Biochemist: The target is UPF0213 protein NMB0361, from Pseudomonadota, and the binder is a nanobody.

Target: MNASNWSVYLILCENSAFYCGISPNPQQRLAAHTTGKGAKYTRVFKPVAMRIVAGGMDKGTALRQEIAVKKLTAAQKRQLWEQAEKMPSET

Starting binder: QWQLVESGGGLVQAGGSLRLSCTASGFTVSRYLMGWYRQTAGNEREWVAFIYRSGIPIYADSVKGRFTISRDNAKNTVYLQMNSLKPEDTAVYYCAAQSARRYIQSWGQGTPVTVSS

A model of the two together, with the target as the first chain:
């Protein structure tokens, strides 16, 4: 319940939009999105890449940050994306 | 080796303002996710605000519109401007630094804020 291993991530989708989510295991979550078992949005607009924008938090904090990140504009999400570390699979 | 030093806390009447400062040494604040948490006695530490490496701020709903986080990279310092303070904002405020992939890598010692009615 109070594990501090949750991350907030962004997925760049093929329509150039961003999907925001949280996970305690981002690598596994990306796999779910990629195989169509993740979310309705990423089944329609296929994931291109994922980046972690904040990690190392409990689930409650991650949920609150997810809400805040989802309210950002597309340009702001792009800025978060550009500064985030790439997942190993991008390179 | 990493240090965060919070300052600027104190006693203030409801409706007032305070500005908290967090000066870092041993690392560069612009390279990390910087933020503020607060804690009341007997309770868990509550997230207040973060500023991403890009400079984009995010806030908990309870403080949005009243608090502003900012960063001065030349002074290696992060600020929390707290306006329209309420008694519910009474807490010890902690500055924190973390990477996107890692747990909180460092905390400051905290600066107490008391808001009287």
């Amino acid at each position: 319940m109070n594990a501090s291993n949750w991350s907030v991530y962004l997925i760049l989708c093929e329509n150039s939009a961003f999907y925001c989510g949280i996970s305690p295991n981002p690598q596994q979550r990306l796999a779910a999105h990629t195989t169509g078992k993740g979310a309705k949005y990423t089944r329609v607009f296929k994931p291109v890449a994922m980046r972690i924008v904040a990690g190392g938090m409990d689930k409650g904090t991650a949920l609150r940050q997810e809400i805040a990140v989802k309210k950002l504009t597309a340009a702001q999400k792009r800025q978060l994306w550009e500064q985030a570390e790439k997942m190993p699979s991008e390179t | 080796q990493w240090q965060l030093v919070e300052s600027g806390g104190g006693l203030v009447q409801a409706g007032g303002s305070l500005r908290l400062s967090c000066t870092a040494s041993g690392f560069t604040v612009s390279r990390y996710l910087m933020g503020w948490y607060r804690q009341t006695a007997g309770n868990e530490r509550e997230w207040v605000a973060f500023i991403y490496r890009s400079g984009i701020p995010i806030y908990a709903d309870s403080v949005k519109g009243r608090f502003t986080i900012s960063r001065d990279n030349a002074k290696n310092t992060v600020y929390l401007q707290m306006n329209s303070l309420k008694p519910e904002d009474t807490a010890v405020y902690y500055c924190a630094a973390q990477s996107a992939r890692r747990y909180i890598q460092s905390w400051g010692q905290g600066t107490p804020v008391t808001v009287s009615s």

Where is the site?

Structural biologist: It spans the target's strand from Val53 to Met57, helical residues between Thr61 and Gln83, and nearby loops. Numbering is sequential along each chain, not by an antibody scheme. All structures and outcomes here are predictions, and experiments might disagree.

Biochemist: The first trial changes binder tyrosine 52 to asparagine in CDR2 and glutamine 98 to histidine in CDR3. Tyr52 touches target Val53 and Leu80 and hydrogen-bonds to Gln65; Gln98 bonds to the target's Gly55 backbone. How does it fare?

Structural biologist: Far worse than the start, with no reliable pose predicted. Losing the ring may matter, but either change could be responsible.

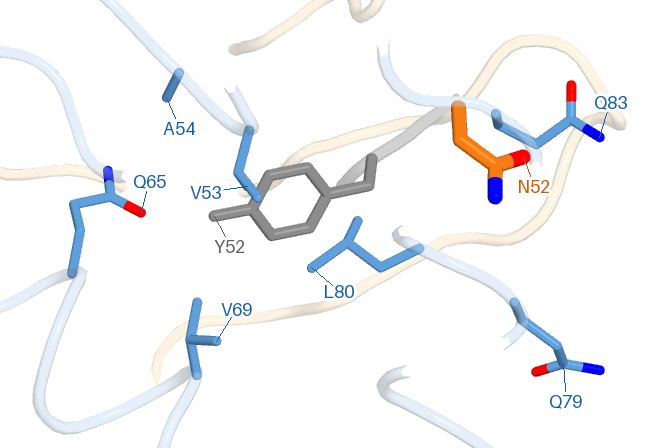
Tyrosine 52 to asparagine near target Val53, Gln65 and Leu80, with the old side chain gray, the new orange and the target blue. Dashes in these pictures mark polar contacts in a single prediction; the description keeps to bonds found in a majority of the models.

Biochemist: In CDR2, Arg53 bonds to target Gln83's backbone and Ser54 touches target Gln79. Is binding preserved with arginine 53 to histidine and serine 54 to tyrosine?

Structural biologist: Predicted binding is reduced, and the pose is uncertain. Tyrosine might crowd the helix, though its effect isn't isolated.

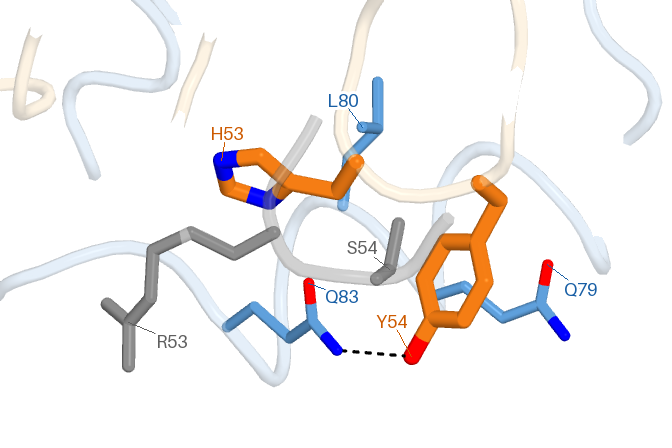
Arginine 53 to histidine and serine 54 to tyrosine, near target Gln79 and Gln83.

Biochemist: How does serine 54 to alanine, against target Gln79, rank?

Structural biologist: Level with the running best in predicted binding. Alanine touches target Gln79 and Gln83, so the hydroxyl seems dispensable.

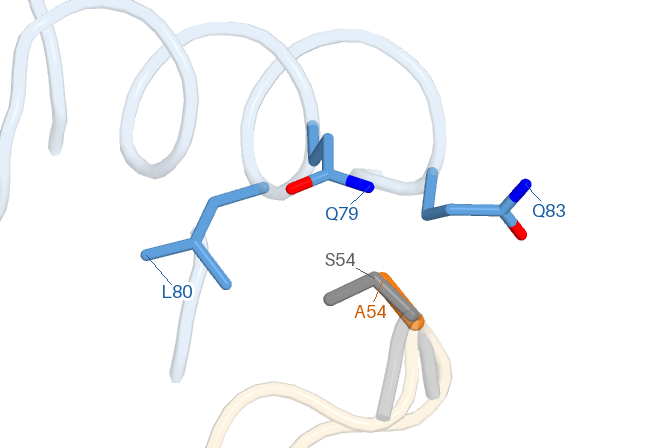
Serine 54 to alanine, near target Gln79 and Gln83.

Biochemist: CDR2's Ile56 nestles among target Leu72, Gln76, Gln79 and Leu80. Up, down or flat for isoleucine 56 to tyrosine?

Structural biologist: Sharply down, the prediction says. No dependable pose emerges; the ring is probably too large for that hollow.

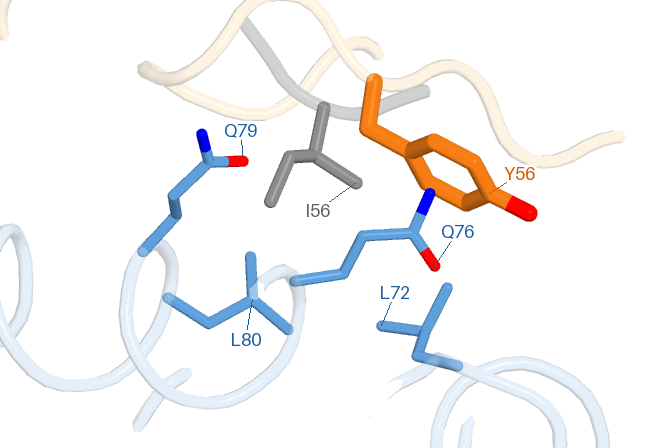
Isoleucine 56 to tyrosine, near target Leu72 and Leu80.

Biochemist: CDR3's Ala100 touches target Ile52 and Val53 and pairs backbones with Gly55. Should alanine 100 to isoleucine increase affinity?

Structural biologist: No, little difference is expected. Isoleucine meets target Ile52 and Ala54 but loses the backbone bond, perhaps an even trade.

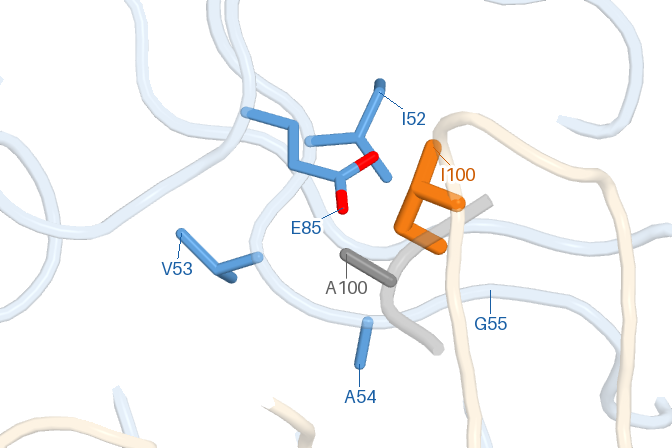
Alanine 100 to isoleucine, near target Ile52 and Ala54.

Biochemist: Would tyrosine 52 to tryptophan with serine 54 to threonine hurt the grip, given the old contacts with target Gln65 and Gln79?

Structural biologist: Yes, weaker binding is predicted, without a trustworthy pose. Both add bulk where space may be limited.

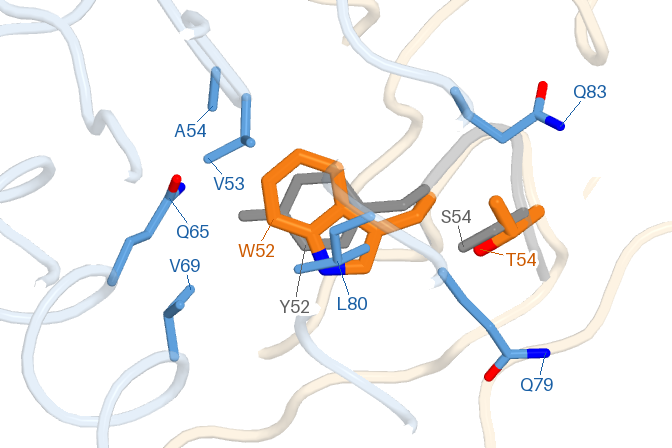
Tyrosine 52 to tryptophan and serine 54 to threonine, near target Gln65, Gln79 and Leu80.

Biochemist: Binder Ala100 lies along the target strand, while Arg101 salt-bridges target Glu85 and bonds to Lys86's backbone. How does alanine 100 to arginine with arginine 101 to asparagine fare?

Structural biologist: About equally, as modelled. Asn101 only grazes target Glu85, but Arg100 takes over the salt bridge, which may compensate.

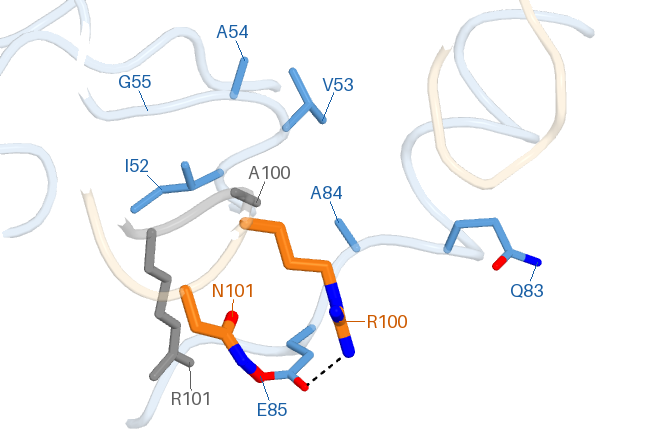
Alanine 100 to arginine and arginine 101 to asparagine, near target Glu85.

Biochemist: Is binding preserved after arginine 53 to serine, at the bond to target Gln83?

Structural biologist: Preserved, by prediction. Serine hardly reaches Gln83, suggesting that bond contributes little.

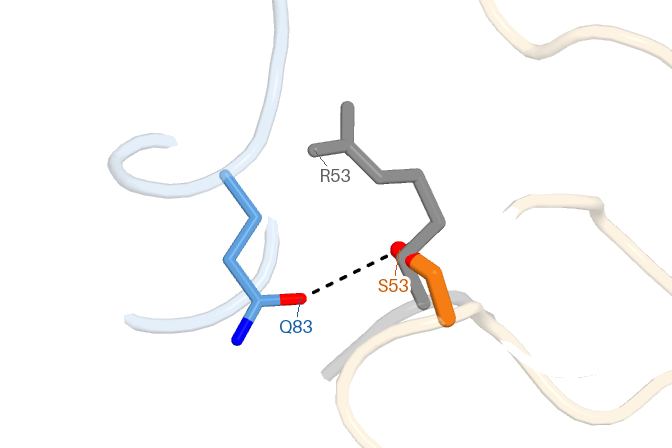
Arginine 53 to serine, near target Gln83.

Biochemist: CDR2's Ile58 rests on target Gln65 and Ala68, and Arg101 pairs with target Glu85. Where does isoleucine 58 to asparagine with arginine 101 to lysine rank?

Structural biologist: Below the running best, with no convincing pose computed. Lysine keeps the charge, so I suspect lost hydrophobic packing at 58, but the changes aren't separated.

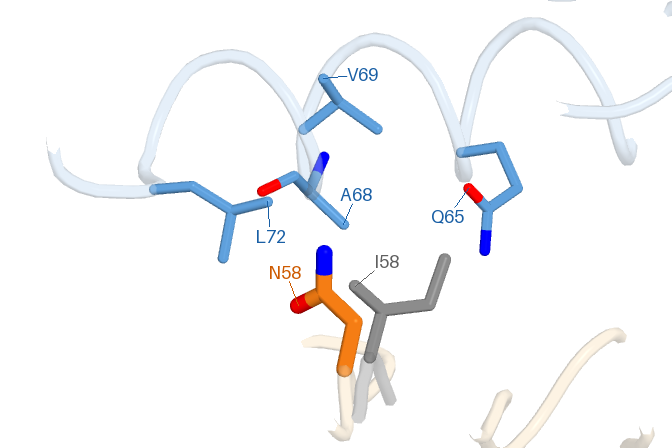
Isoleucine 58 to asparagine, near target Gln65 and Ala68.

Biochemist: CDR3's Arg102 just brushes target Gly55 and Gly56. Which way does arginine 102 to serine move binding?

Structural biologist: The prediction is flat. Serine makes no lasting contact, and there was apparently little to lose.

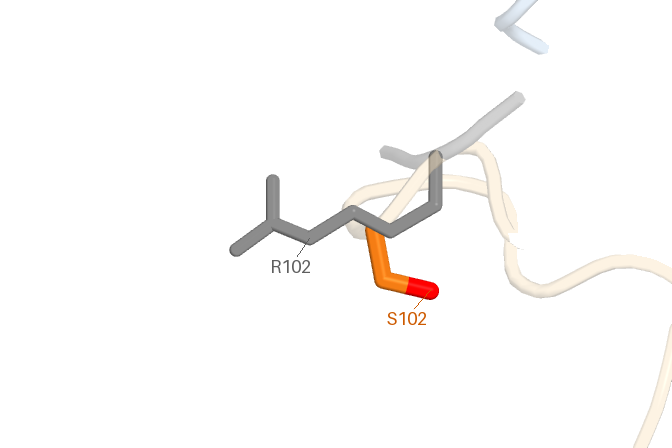
Arginine 102 to serine, with no target residue close enough to draw.

Biochemist: Should arginine 53 to glutamine, again at the target Gln83 contact, raise affinity?

Structural biologist: No, it is expected to stay similar. Glutamine only skims Gln83, another sign that this position is tolerant.

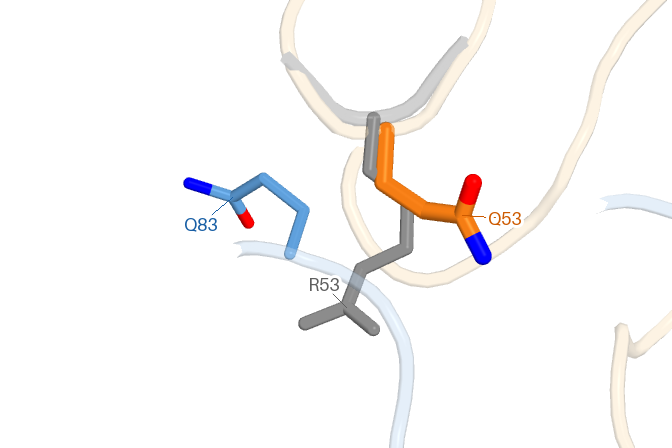
Arginine 53 to glutamine, near target Gln83.

Biochemist: CDR3's Ser99 grazes target Gly55. Would serine 99 to glycine hurt?

Structural biologist: No, predicted binding holds steady. Glycine keeps that faint contact, so the serine side chain probably adds little.

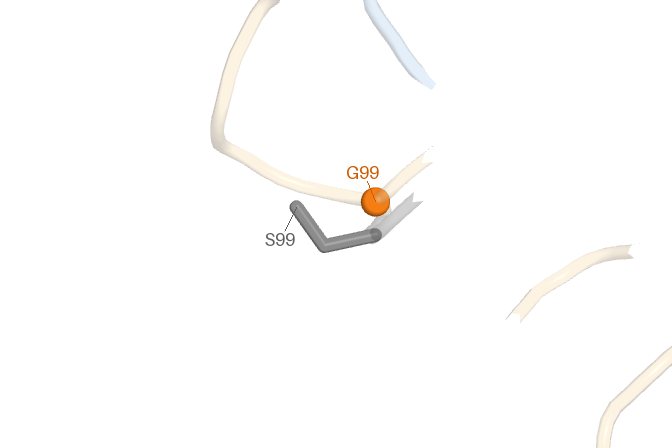
Serine 99 to glycine, with no target residue close enough to draw.

Biochemist: The start is still the running best. How does isoleucine 104 to arginine fare, where CDR3 lightly touches target Gly56?

Structural biologist: Better in predicted binding, so it becomes the running best. Arg104 has no stable target contact. Binder Gln98 and Tyr103 gain packing on target Gly55 and Ile52 respectively, while Ala100's backbone bond and Arg101's salt bridge go. The loop may resettle, but the contacts don't clearly explain the gain.

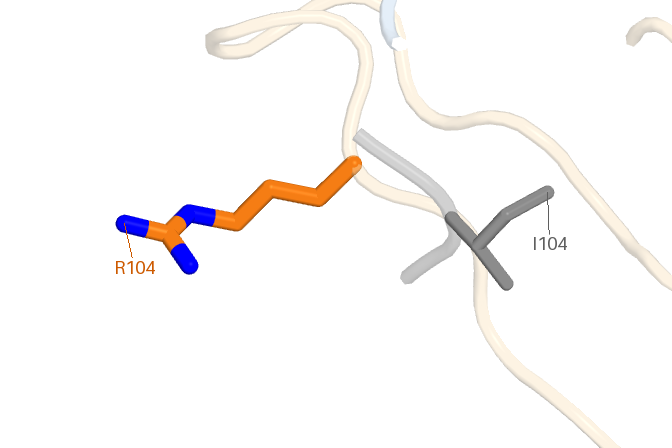
Isoleucine 104 to arginine, with no target residue close enough to draw.

Biochemist: CDR3's Tyr103 now lies against target Ile52 and Gly55. Does tyrosine 103 to asparagine preserve, improve or reduce binding?

Structural biologist: It reduces predicted binding and is set aside. Asparagine bonds to target Gly56's backbone, but binder Gln98 loses its packing on Gly55. In this setting, new polar contacts apparently don't replace the ring.

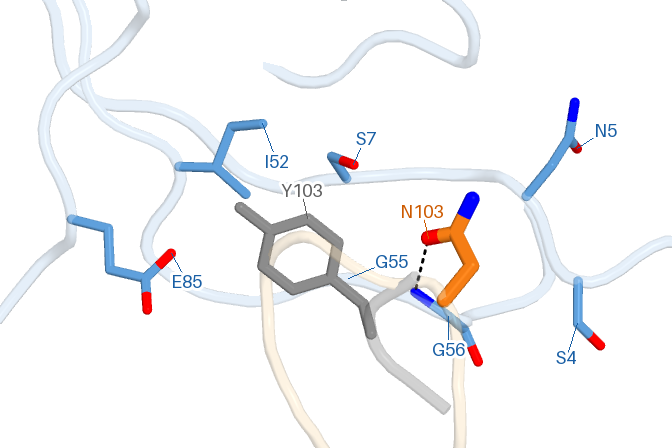
Tyrosine 103 to asparagine, near target Ile52, Gly55 and Gly56.

Biochemist: How does glutamine 98 to leucine together with tyrosine 103 to asparagine rank? Both old residues touch target Gly55.

Structural biologist: Above the running best, by prediction, and both are carried forward. Leu98 sits against target Gly56 and Met57, while Asn103 touches target Asn5 and makes a backbone hydrogen bond with Ser4. Since asparagine alone does worse, leucine makes the difference here, perhaps by seating the loop on a nonpolar patch. Whether leucine helps without asparagine is unknown.

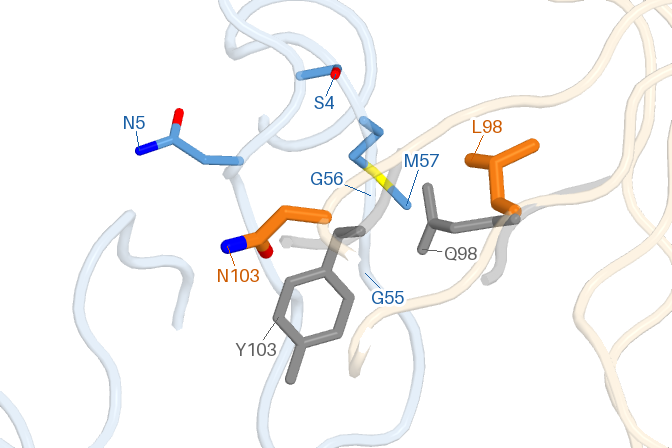
Glutamine 98 to leucine and tyrosine 103 to asparagine, near target Ser4, Asn5, Gly56 and Met57, with the old binder overlaid on the new pose.

Biochemist: Binder Ser99 now skims target Gly55 and Gly56. Should serine 99 to aspartate increase affinity?

Structural biologist: Yes, an increase is expected, and the change is kept. Aspartate makes the same marginal contacts, which leaves the gain unexplained.

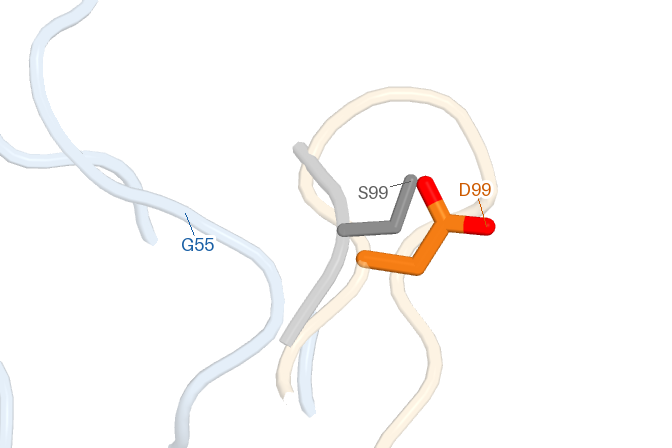
Serine 99 to aspartate, near target Gly55.

Biochemist: Binder Tyr52 touches target Val53, Ala54 and Leu80 and bonds to Gln65. Would tyrosine 52 to phenylalanine hurt?

Structural biologist: Yes, predicted binding weakens greatly, so tyrosine stays. Phenylalanine still meets target Val53 and Leu80 but loses Ala54 and the Gln65 bond. Only the hydroxyl is removed, suggesting that its hydrogen bond anchors the ring.

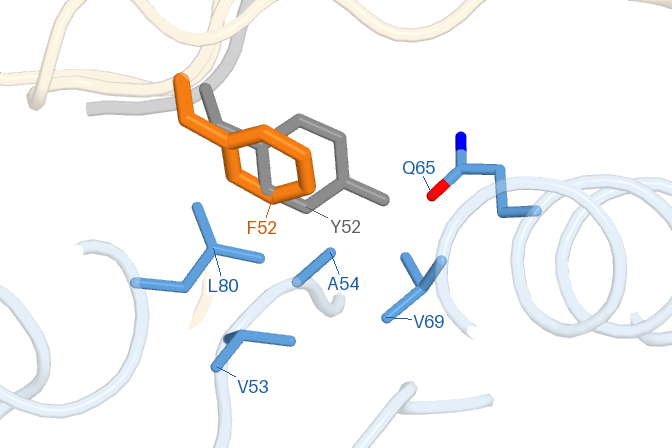
Tyrosine 52 to phenylalanine, near target Val53, Gln65 and Leu80.

Biochemist: Which design is best overall?

Structural biologist: The one combining glutamine 98 to leucine, serine 99 to aspartate, tyrosine 103 to asparagine and isoleucine 104 to arginine. It is predicted to bind far better than the start, with moderate confidence in its interface.

Final binder: QWQLVESGGGLVQAGGSLRLSCTASGFTVSRYLMGWYRQTAGNEREWVAFIYRSGIPIYADSVKGRFTISRDNAKNTVYLQMNSLKPEDTAVYYCAALDARRNRQSWGQGTPVTVSS

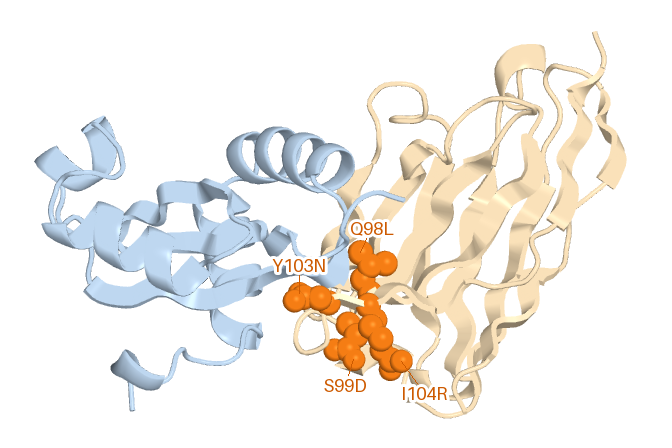
The final complex, with the target pale blue, the binder pale orange and side chains that differ from the start as orange spheres.

Biochemist: What does this target want from a binder?

Structural biologist: In CDR2, the predictions favor tyrosine at 52, with its ring on target Val53 and Leu80 and its hydroxyl on Gln65. They also favor a compact hydrophobic side chain at 56, probably another at 58, and probably a small residue at 54. Binder Leu33, Trp47 and Phe50 add packing but are never varied.

In CDR3, they favor Leu98 against target Met57, paired with Asn103 by target Ser4 and Asn5, plus Asp99 and Arg104 for reasons that remain unclear. Binder positions 53 and 100 to 102 tolerate several substitutions without predicted gain. Avoid removing the hydroxyl at 52, putting tyrosine at 56, or introducing Asn103 without Leu98.